Fitting a helical minibinder to 5-hydroxyisourate hydrolase

How can a helix grip a surface where greasy side chains lie among polar groups, charges and loop backbone? Covering hydrocarbon is favorable, but burying a polar group without a partner carries a cost. That is the problem posed by this site on 5-hydroxyisourate hydrolase from Bacillaceae, here paired with an 80-residue minibinder. All structures and binding effects described here are computed rather than measured.

Target sequence: MPALTTHILDLTHGQPAAGVAVEVFFFGSGAEKKKITQSVTNADGRVSEPLVSADEFKAGEYELLYHIGTYFGQKEMNSEGPPFLNRVSVRVSLSEAEAHYHIPLLISPWGYQVYRGS

Starting binder: SEEERFINLLAATVKRMKINVINAKSDQADELFDNLDILYEAIKRLKYEFDKDNKEHQKKLDELLKKVRKAKRKLREKFQ

Folding the sequences together gives this model.
């Protein structure tokens, strides 16, 4: 059964990114999105529960919104003013054909890498 | 260049993860394997996305892949 999970690695500090707020939105047939989940990464840089469980899964377009500016602000990495990368938005298409979806995210204050993991 | 900056960041990250492997206790092993796998796959992806004709950068990424594989092997030997 499909599920959506994520794992965040702080490249700047070489460690899991604990305490990152993550919001998930689902897009219906129109352009409007509905917030369906929010979570905060644990000490391992993961969410303790899937962002979308198999019971609630619907095929379609999702957006994961990662609040990395707040995370790096707590680590005193932002130099002055608002952070350059405040929120990272990843929009993905999920189908019922897959057993699960995992989204690793690698972050620094000035760049990120996202991809579909195993 | 942006490629060079990212390579330097990855190199520093690999170095820190090697230290984490050296200092690891048994209850940290699974997390370290997962993080090394994520890092390995990210570097492989960057080889595909980076300028394939930049031989210096491609060589540096290959060296980082070798270092991550070595760190994974040491972690296996330590706890398996």
């Amino acid at each position: 059964m499909p599920a959506l999970t994520t794992h965040i690695l702080d490249l700047t500090h070489g460690q899991p990114a604990a305490g990152v707020a993550v919001e998930v939105f689902f897009f219906g047939s129109g352009a409007e999105k509905k917030k369906i989940t929010q979570s905060v990464t644990n000490a391992d840089g993961r969410v303790s529960e899937p962002l979308v469980s198999a019971d609630e899964f619907k095929a379609g377009e999702y957006e994961l919104l990662y609040h990395i500016g707040t995370y790096f602000g707590q680590k005193e990495m932002n130099s002055e003013g608002p952070p350059f990368l405040n929120r990272v938005s990843v929009r993905v298409s999920l189908s019922e054909a897959e057993a699960h979806y995992h989204i690793p995210l690698l972050i620094s204050p000035w760049g990120y890498q996202v991809y579909r993991g195993s | 260049s942006e490629e060079e900056r990212f390579i330097n960041l990855l190199a520093a990250t690999v170095k820190r993860m090697k230290i984490n492997v050296i200092n690891a206790k048994s209850d940290q092993a699974d997390e370290l394997f997962d993080n090394l796998d994520i890092l390995y796959e990210a570097i492989k992806r960057l080889k595909y996305e980076f300028d394939k004709d930049n031989k210096e950068h491609q060589k540096k990424l290959d060296e980082l892949l070798k270092k991550v594989r070595k760190a994974k092997r040491k972690l296996r030997e330590k706890f398996q």

Each mutant is compared with the parent sequence, meaning the best design so far. Edits are always in the binder, and target residues are identified as such.

In the binder's first helix, L10 grazes target L11 and M17 rests on target L9; in the second, D30 has no steady contact. What does L10Y+M17W+D30R do to binding?

Prediction: It greatly enhances binding, and this mutant becomes the parent sequence. Y10 packs against target L11 and L106 and hydrogen-bonds to target Q113, while W17 covers target G14, Q15 and P16. R30 finds no steady partner. Elsewhere, binder E31 gains a salt bridge to target R46, and binder I38 reaches target L9 and L106. The aromatic rings plausibly cover more surface, though this comparison cannot divide the credit.

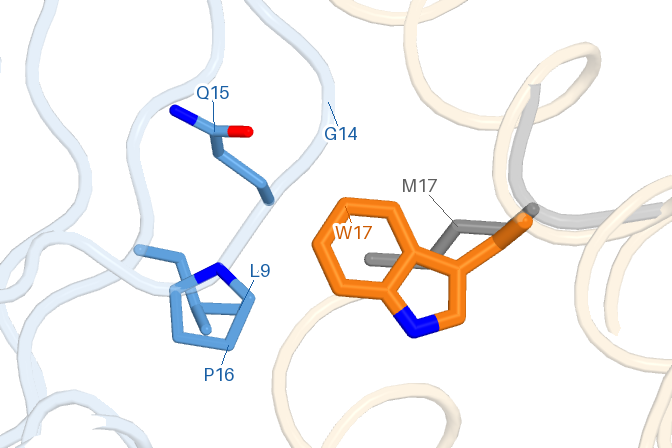
M17W near target L9, G14, Q15 and P16, with the old side chain gray, the new one orange and target residues blue. The close-ups each come from a single predicted structure, whose polar contacts are dashed; the text follows the consensus of the predictions, so the two can differ.

In the second helix, I38 sits against target H7, L9, P104 and L106, with a backbone hydrogen bond to target Y115. Binder R45 leans on that tyrosine, and binder L46 on target Q113. Is I38V+R45I+L46N a better binder, a worse one, or equivalent?

Prediction: A much worse binder. V38 no longer reaches target H7, N46 only brushes target Q113, and I45 stays on target Y115. Binder Y10 also loses target L106. Thinner packing is a likely cause, but no single edit can be blamed.

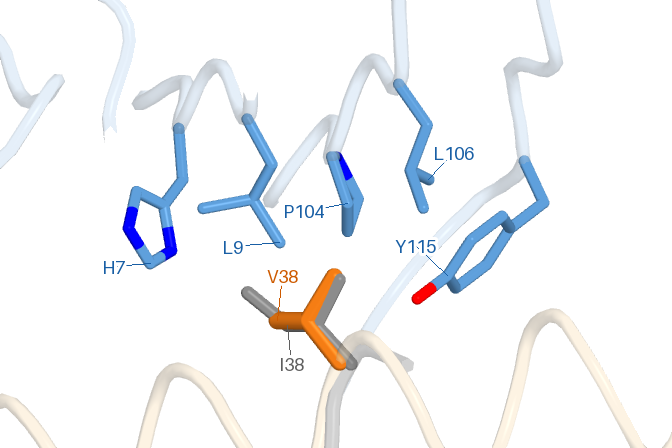
I38V among target H7, L9, P104, L106 and Y115.

Binder Y10 touches target L11, L106 and Q113. Binder T13 packs on target L11 and hydrogen-bonds to its backbone, while binder R16 lies against target G14. Say we introduce Y10N+T13N+R16E: gain, loss, or no real change?

Prediction: A large loss. No reliable bound arrangement emerges. Replacing the ring and the threonine with polar amides may leave target L11 poorly covered.

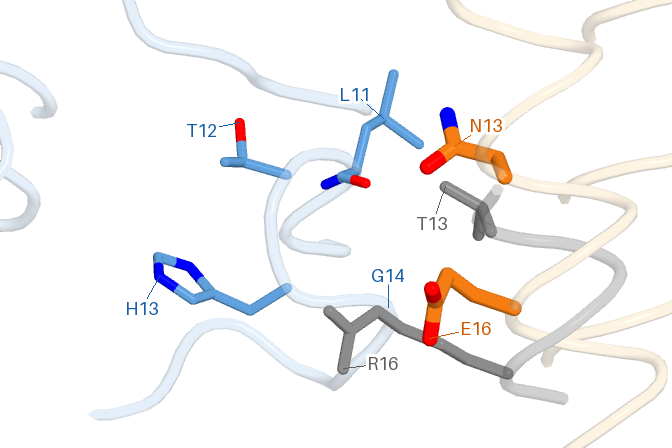
R16E and T13N beside target L11, T12, H13 and G14.

Binder Y10 spans target L11, L106 and Q113, binder R16 meets target G14, and binder R45 meets target Y115. How does binding shift, if at all, with Y10T+R16H+R45W?

Prediction: It shifts sharply downward, and the binder's placement becomes uncertain. Threonine probably lacks tyrosine's reach, although the other edits may contribute.

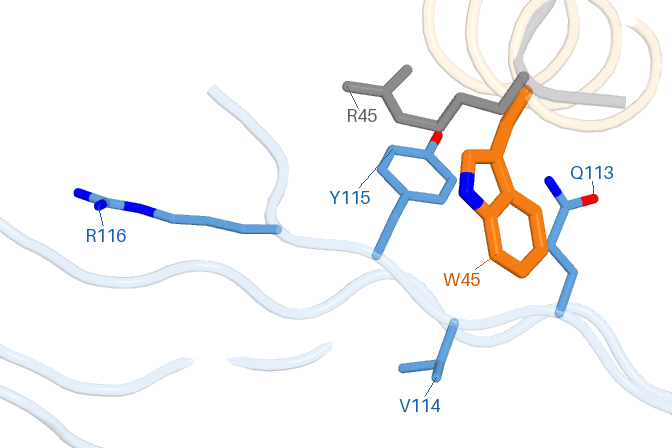
R45W laid onto the earlier design's pose, near target Q113, V114, Y115 and R116.

Binder I38 nestles among target H7, L9, P104 and L106. Does I38Y strengthen the binder's hold?

Prediction: No, binding gets much weaker, with no dependable model of the complex. This edit stands alone, so position 38 is responsible. A long, rigid ring probably cannot fit the space that isoleucine occupies.

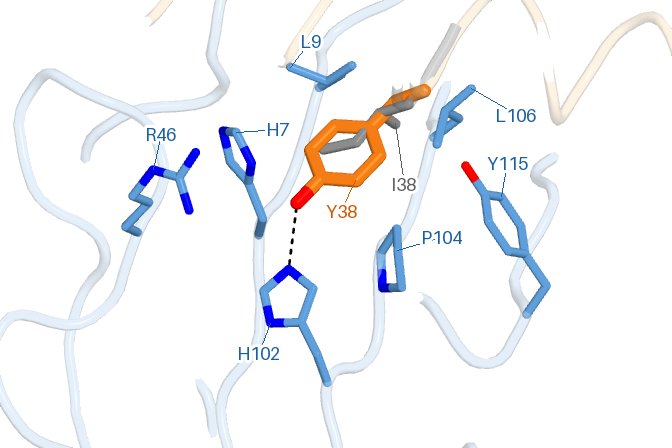
I38Y with target H7, L9, R46, H102, P104, L106 and Y115.

Binder R16 touches target G14, binder W17 covers target G14 through P16, and binder R45 rests on target Y115. Up, down, or flat: how does R16N+W17L+R45M affect binding?

Prediction: Far down. The binder has no convincing position on the target. Losing the broad indole ring could matter, but its effect is mixed with those of the other edits.

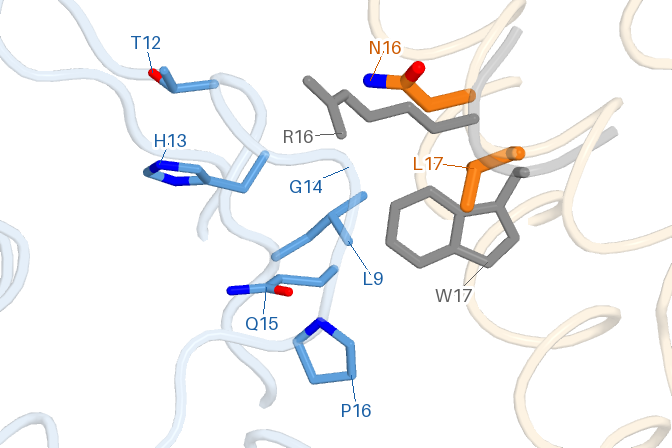
W17L and R16N near target L9, T12, H13, G14, Q15 and P16.

Binder W17 lies across target G14, Q15 and P16. What does W17I alone do to binding?

Prediction: It impairs binding. I17 retains only target G14. Binder E31 loses its salt bridge to target R46, and binder I38 slips off target L9. A new hydrogen bond from binder R16 to the backbone of target H13 does not compensate. This shallow stretch appears to suit a broad, flat side chain.

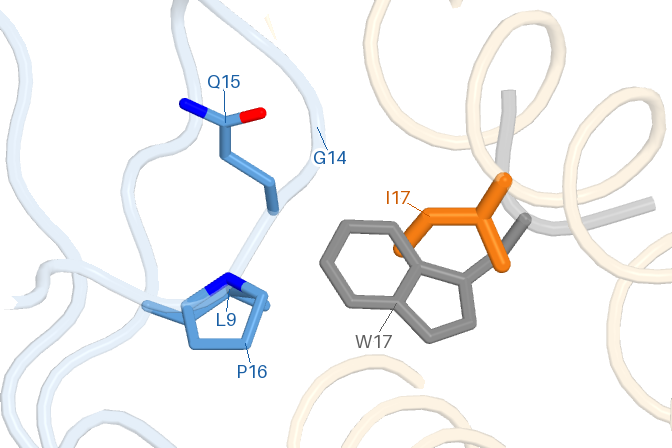
W17I beside target L9, G14, Q15 and P16.

Binder L9 packs against target L11 and S108, binder R45 against target Y115, and binder L46 against target Q113. How does L9Y+R45E+L46H compare: better, worse, or equivalent?

Prediction: A far worse binder, with no trustworthy bound structure. Tyrosine may crowd the leucine's place, or the more polar residue at 46 may pack poorly; this mutant cannot separate the possibilities.

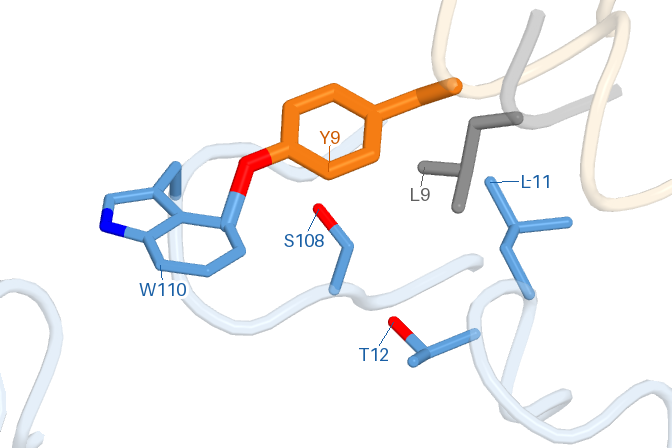
L9Y near target L11, T12, S108 and W110.

In the second helix, N35 hydrogen-bonds to target H7 and touches target L9. Suppose we make N35L: gain, loss, or no real change?

Prediction: A large loss. L35 gives up both contacts and lies against target P16 instead, while binder I38 loses target L9. Leucine's bulky, greasy fork may keep the helix from seating closely.

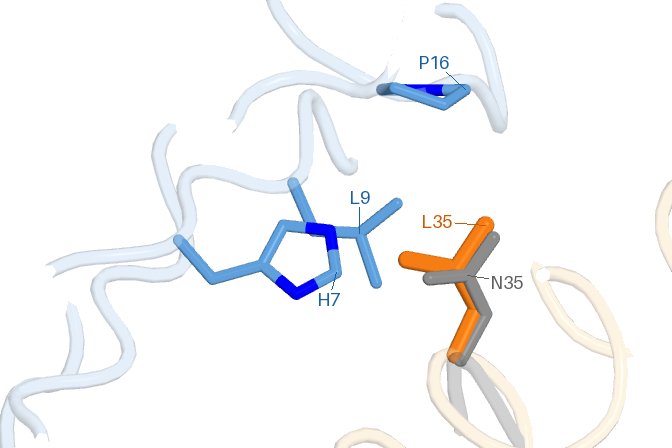
N35L with target H7, L9 and P16.

Binder Y10 and T13 both touch target L11, while binder I38 contacts target H7, L9, P104 and L106. Which way, if any, does Y10L+T13W+I38T move binding?

Prediction: It moves steeply downward, leaving the docking unresolved. The starting binder docks with leucine at 10, so that reversion seems an incomplete explanation. Bulk at 13 or a hydroxyl among the hydrophobic contacts at 38 could add to the damage.

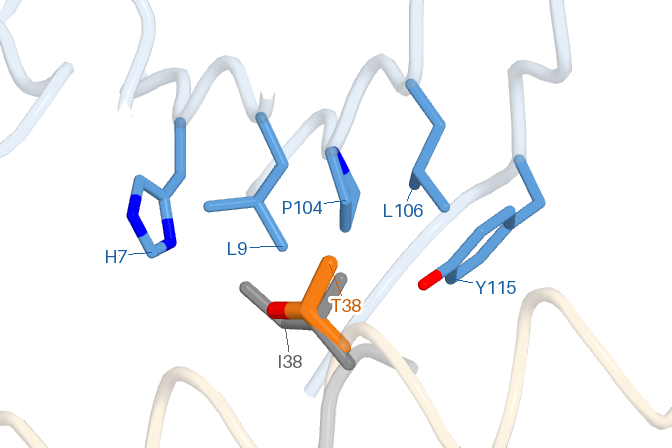
I38T among target H7, L9, P104, L106 and Y115.

In the second helix, E31 forms a salt bridge with target R46 but also sits against the like-charged target D44. Does E31K tighten the binder's grip?

Prediction: No, binding gets weaker. K31 forms a salt bridge with target D44 in place of the one to target R46. Its positive charge near that arginine may offset the benefit, though the contacts alone do not settle the cause.

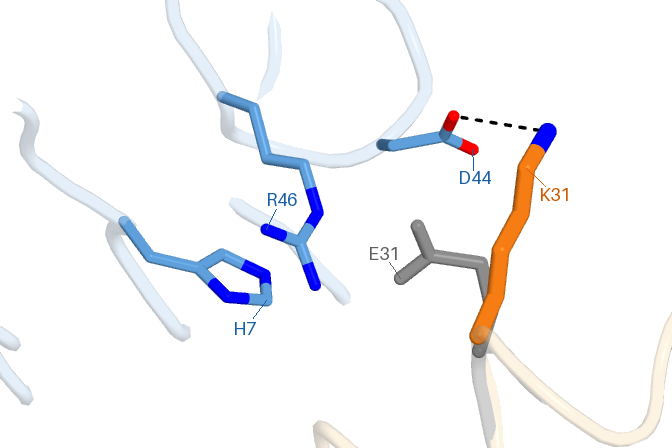
E31K near target H7, D44 and R46.

Binder Y10 packs on target L11 and L106 and hydrogen-bonds to target Q113. Is binding up, down, or flat with Y10D?

Prediction: Down, by a wide margin, and no credible complex is found. This single edit shows how sensitive position 10 is. Aspartate presumably falls short of the tyrosine's partners and puts a charge beside hydrophobic surface.

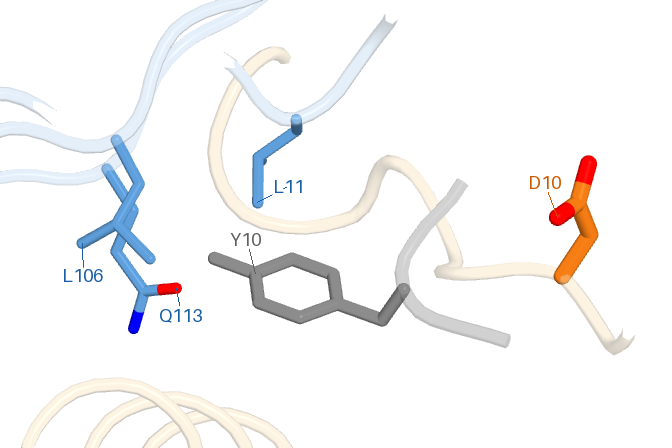
Y10D laid onto the earlier design's pose, with target L11, L106 and Q113.

Binder Y10 bridges target L11, L106 and Q113, binder T13 bonds to the backbone of target L11, and binder E41 rests on target Y115. What effect does Y10I+T13Y+E41W have on binding?

Prediction: It severely impairs binding, and the binder cannot be placed with confidence. Isoleucine cannot supply tyrosine's hydrogen bond, and a ring at 13 may crowd the target's loop. The part played by W41 is unclear.

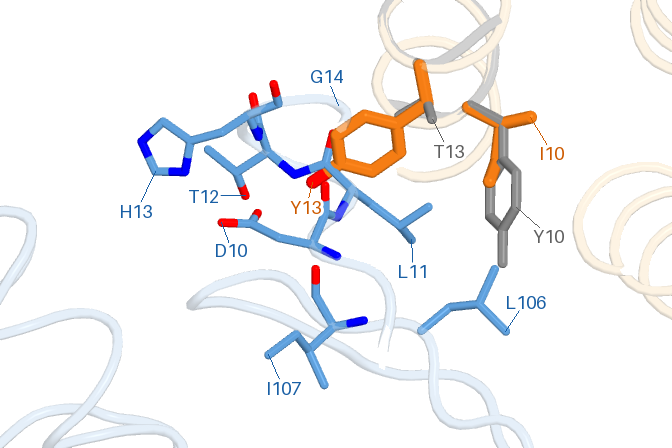
T13Y and Y10I laid onto the earlier design's pose, near target D10, L11, T12, H13, G14, L106 and I107.

Binder L9 touches target L11 and S108, and binder Y10 touches target L11, L106 and Q113. Binder A42 sits against target L106, with a backbone hydrogen bond to target Q113. Is L9E+Y10W+A42Q better, worse, or equivalent?

Prediction: A much worse binder, again without a settled binding mode. Keeping a ring at 10 does not rescue this combination. Charge at 9, a different ring shape at 10 and extra length at 42 are all plausible causes.

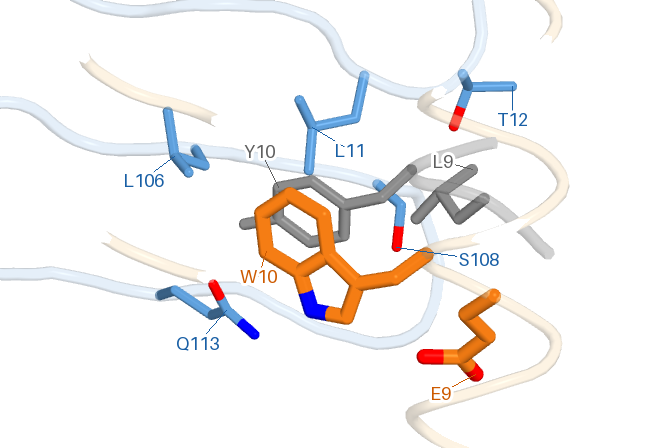
Y10W and L9E beside target L11, T12, L106, S108 and Q113.

Binder N35 hydrogen-bonds to target H7 and packs against target L9. Say we make N35S: gain, loss, or no real change?

Prediction: A large gain, and this mutant becomes the parent sequence. S35 keeps target L9 but drops the hydrogen bond. Binder L39 now reaches target L9 too. Binder E31 gains contact with target P16, losing both its repulsion from target D44 and its salt bridge to target R46. Taken with N35L, this suggests that a small side chain lets the helix settle better, and that neither the hydrogen bond nor that salt bridge is essential.

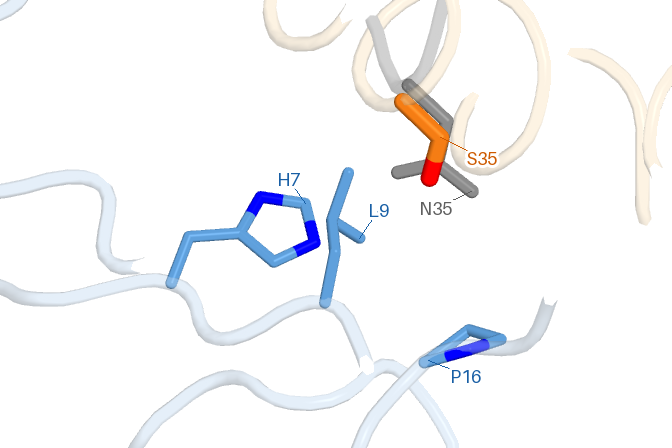
N35S with target H7, L9 and P16.

In the first helix, A12 has no steady contact and R16 lies against target H13 and G14; in the second, R45 rests on target Y115. How does binding shift, if at all, with A12H+R16L+R45H?

Prediction: It shifts upward, and these edits are kept. Binder H12 packs against target T12 and hydrogen-bonds to its backbone. L16 and H45 retain the arginines' partners. The added grip on the loop is a plausible reason, though no edit is tested alone.

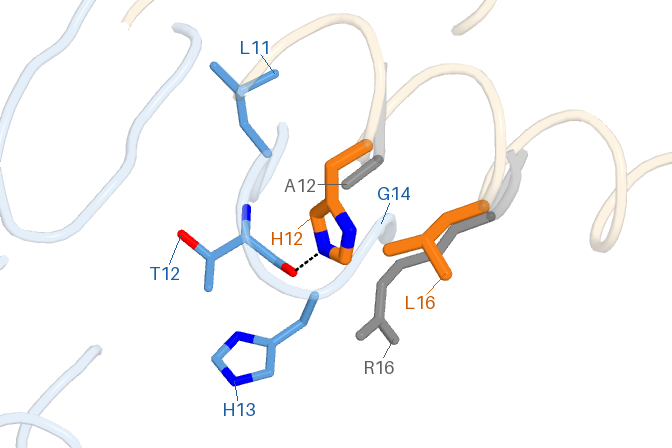
R16L and A12H near target L11, T12, H13 and G14.

This last mutant is the best overall, with a confidently modelled interface and far better predicted binding than the start. It carries L10Y+A12H+R16L+M17W+D30R+N35S+R45H.

Final binder: SEEERFINLYAHTVKLWKINVINAKSDQARELFDSLDILYEAIKHLKYEFDKDNKEHQKKLDELLKKVRKAKRKLREKFQ

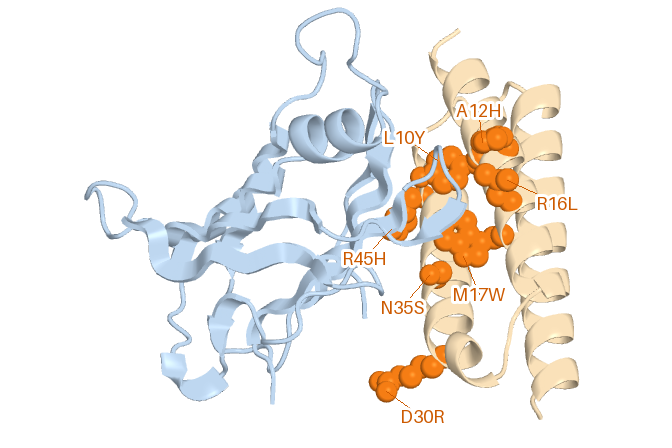
The whole final complex, with the target pale blue, the binder pale orange and side chains that differ from the start as orange spheres.

The predictions favor a binder that covers target L9, L11 and L106 closely. In the first helix, they favor tyrosine at 10, combining packing with a hydrogen bond to target Q113, and tryptophan at 17 over target G14 and Q15. In the second, they favor a small serine at 35 and a branched, hydrophobic isoleucine at 38. Single edits support all of these choices.

With less certainty, since the evidence comes from combined edits, they favor leucine at binder positions 9 and 46, alanine at 42, and threonine at 13 and histidine at 12 to engage the target's loop backbone. Leucine at 16 and histidine at 45 are accommodated. The predictions argue against aspartate at 10, isoleucine at 17, lysine at 31, leucine at 35 and tyrosine at 38. In these models, broad rings suit the first helix at 10 and 17, while the second needs compact side chains at 35 and 38.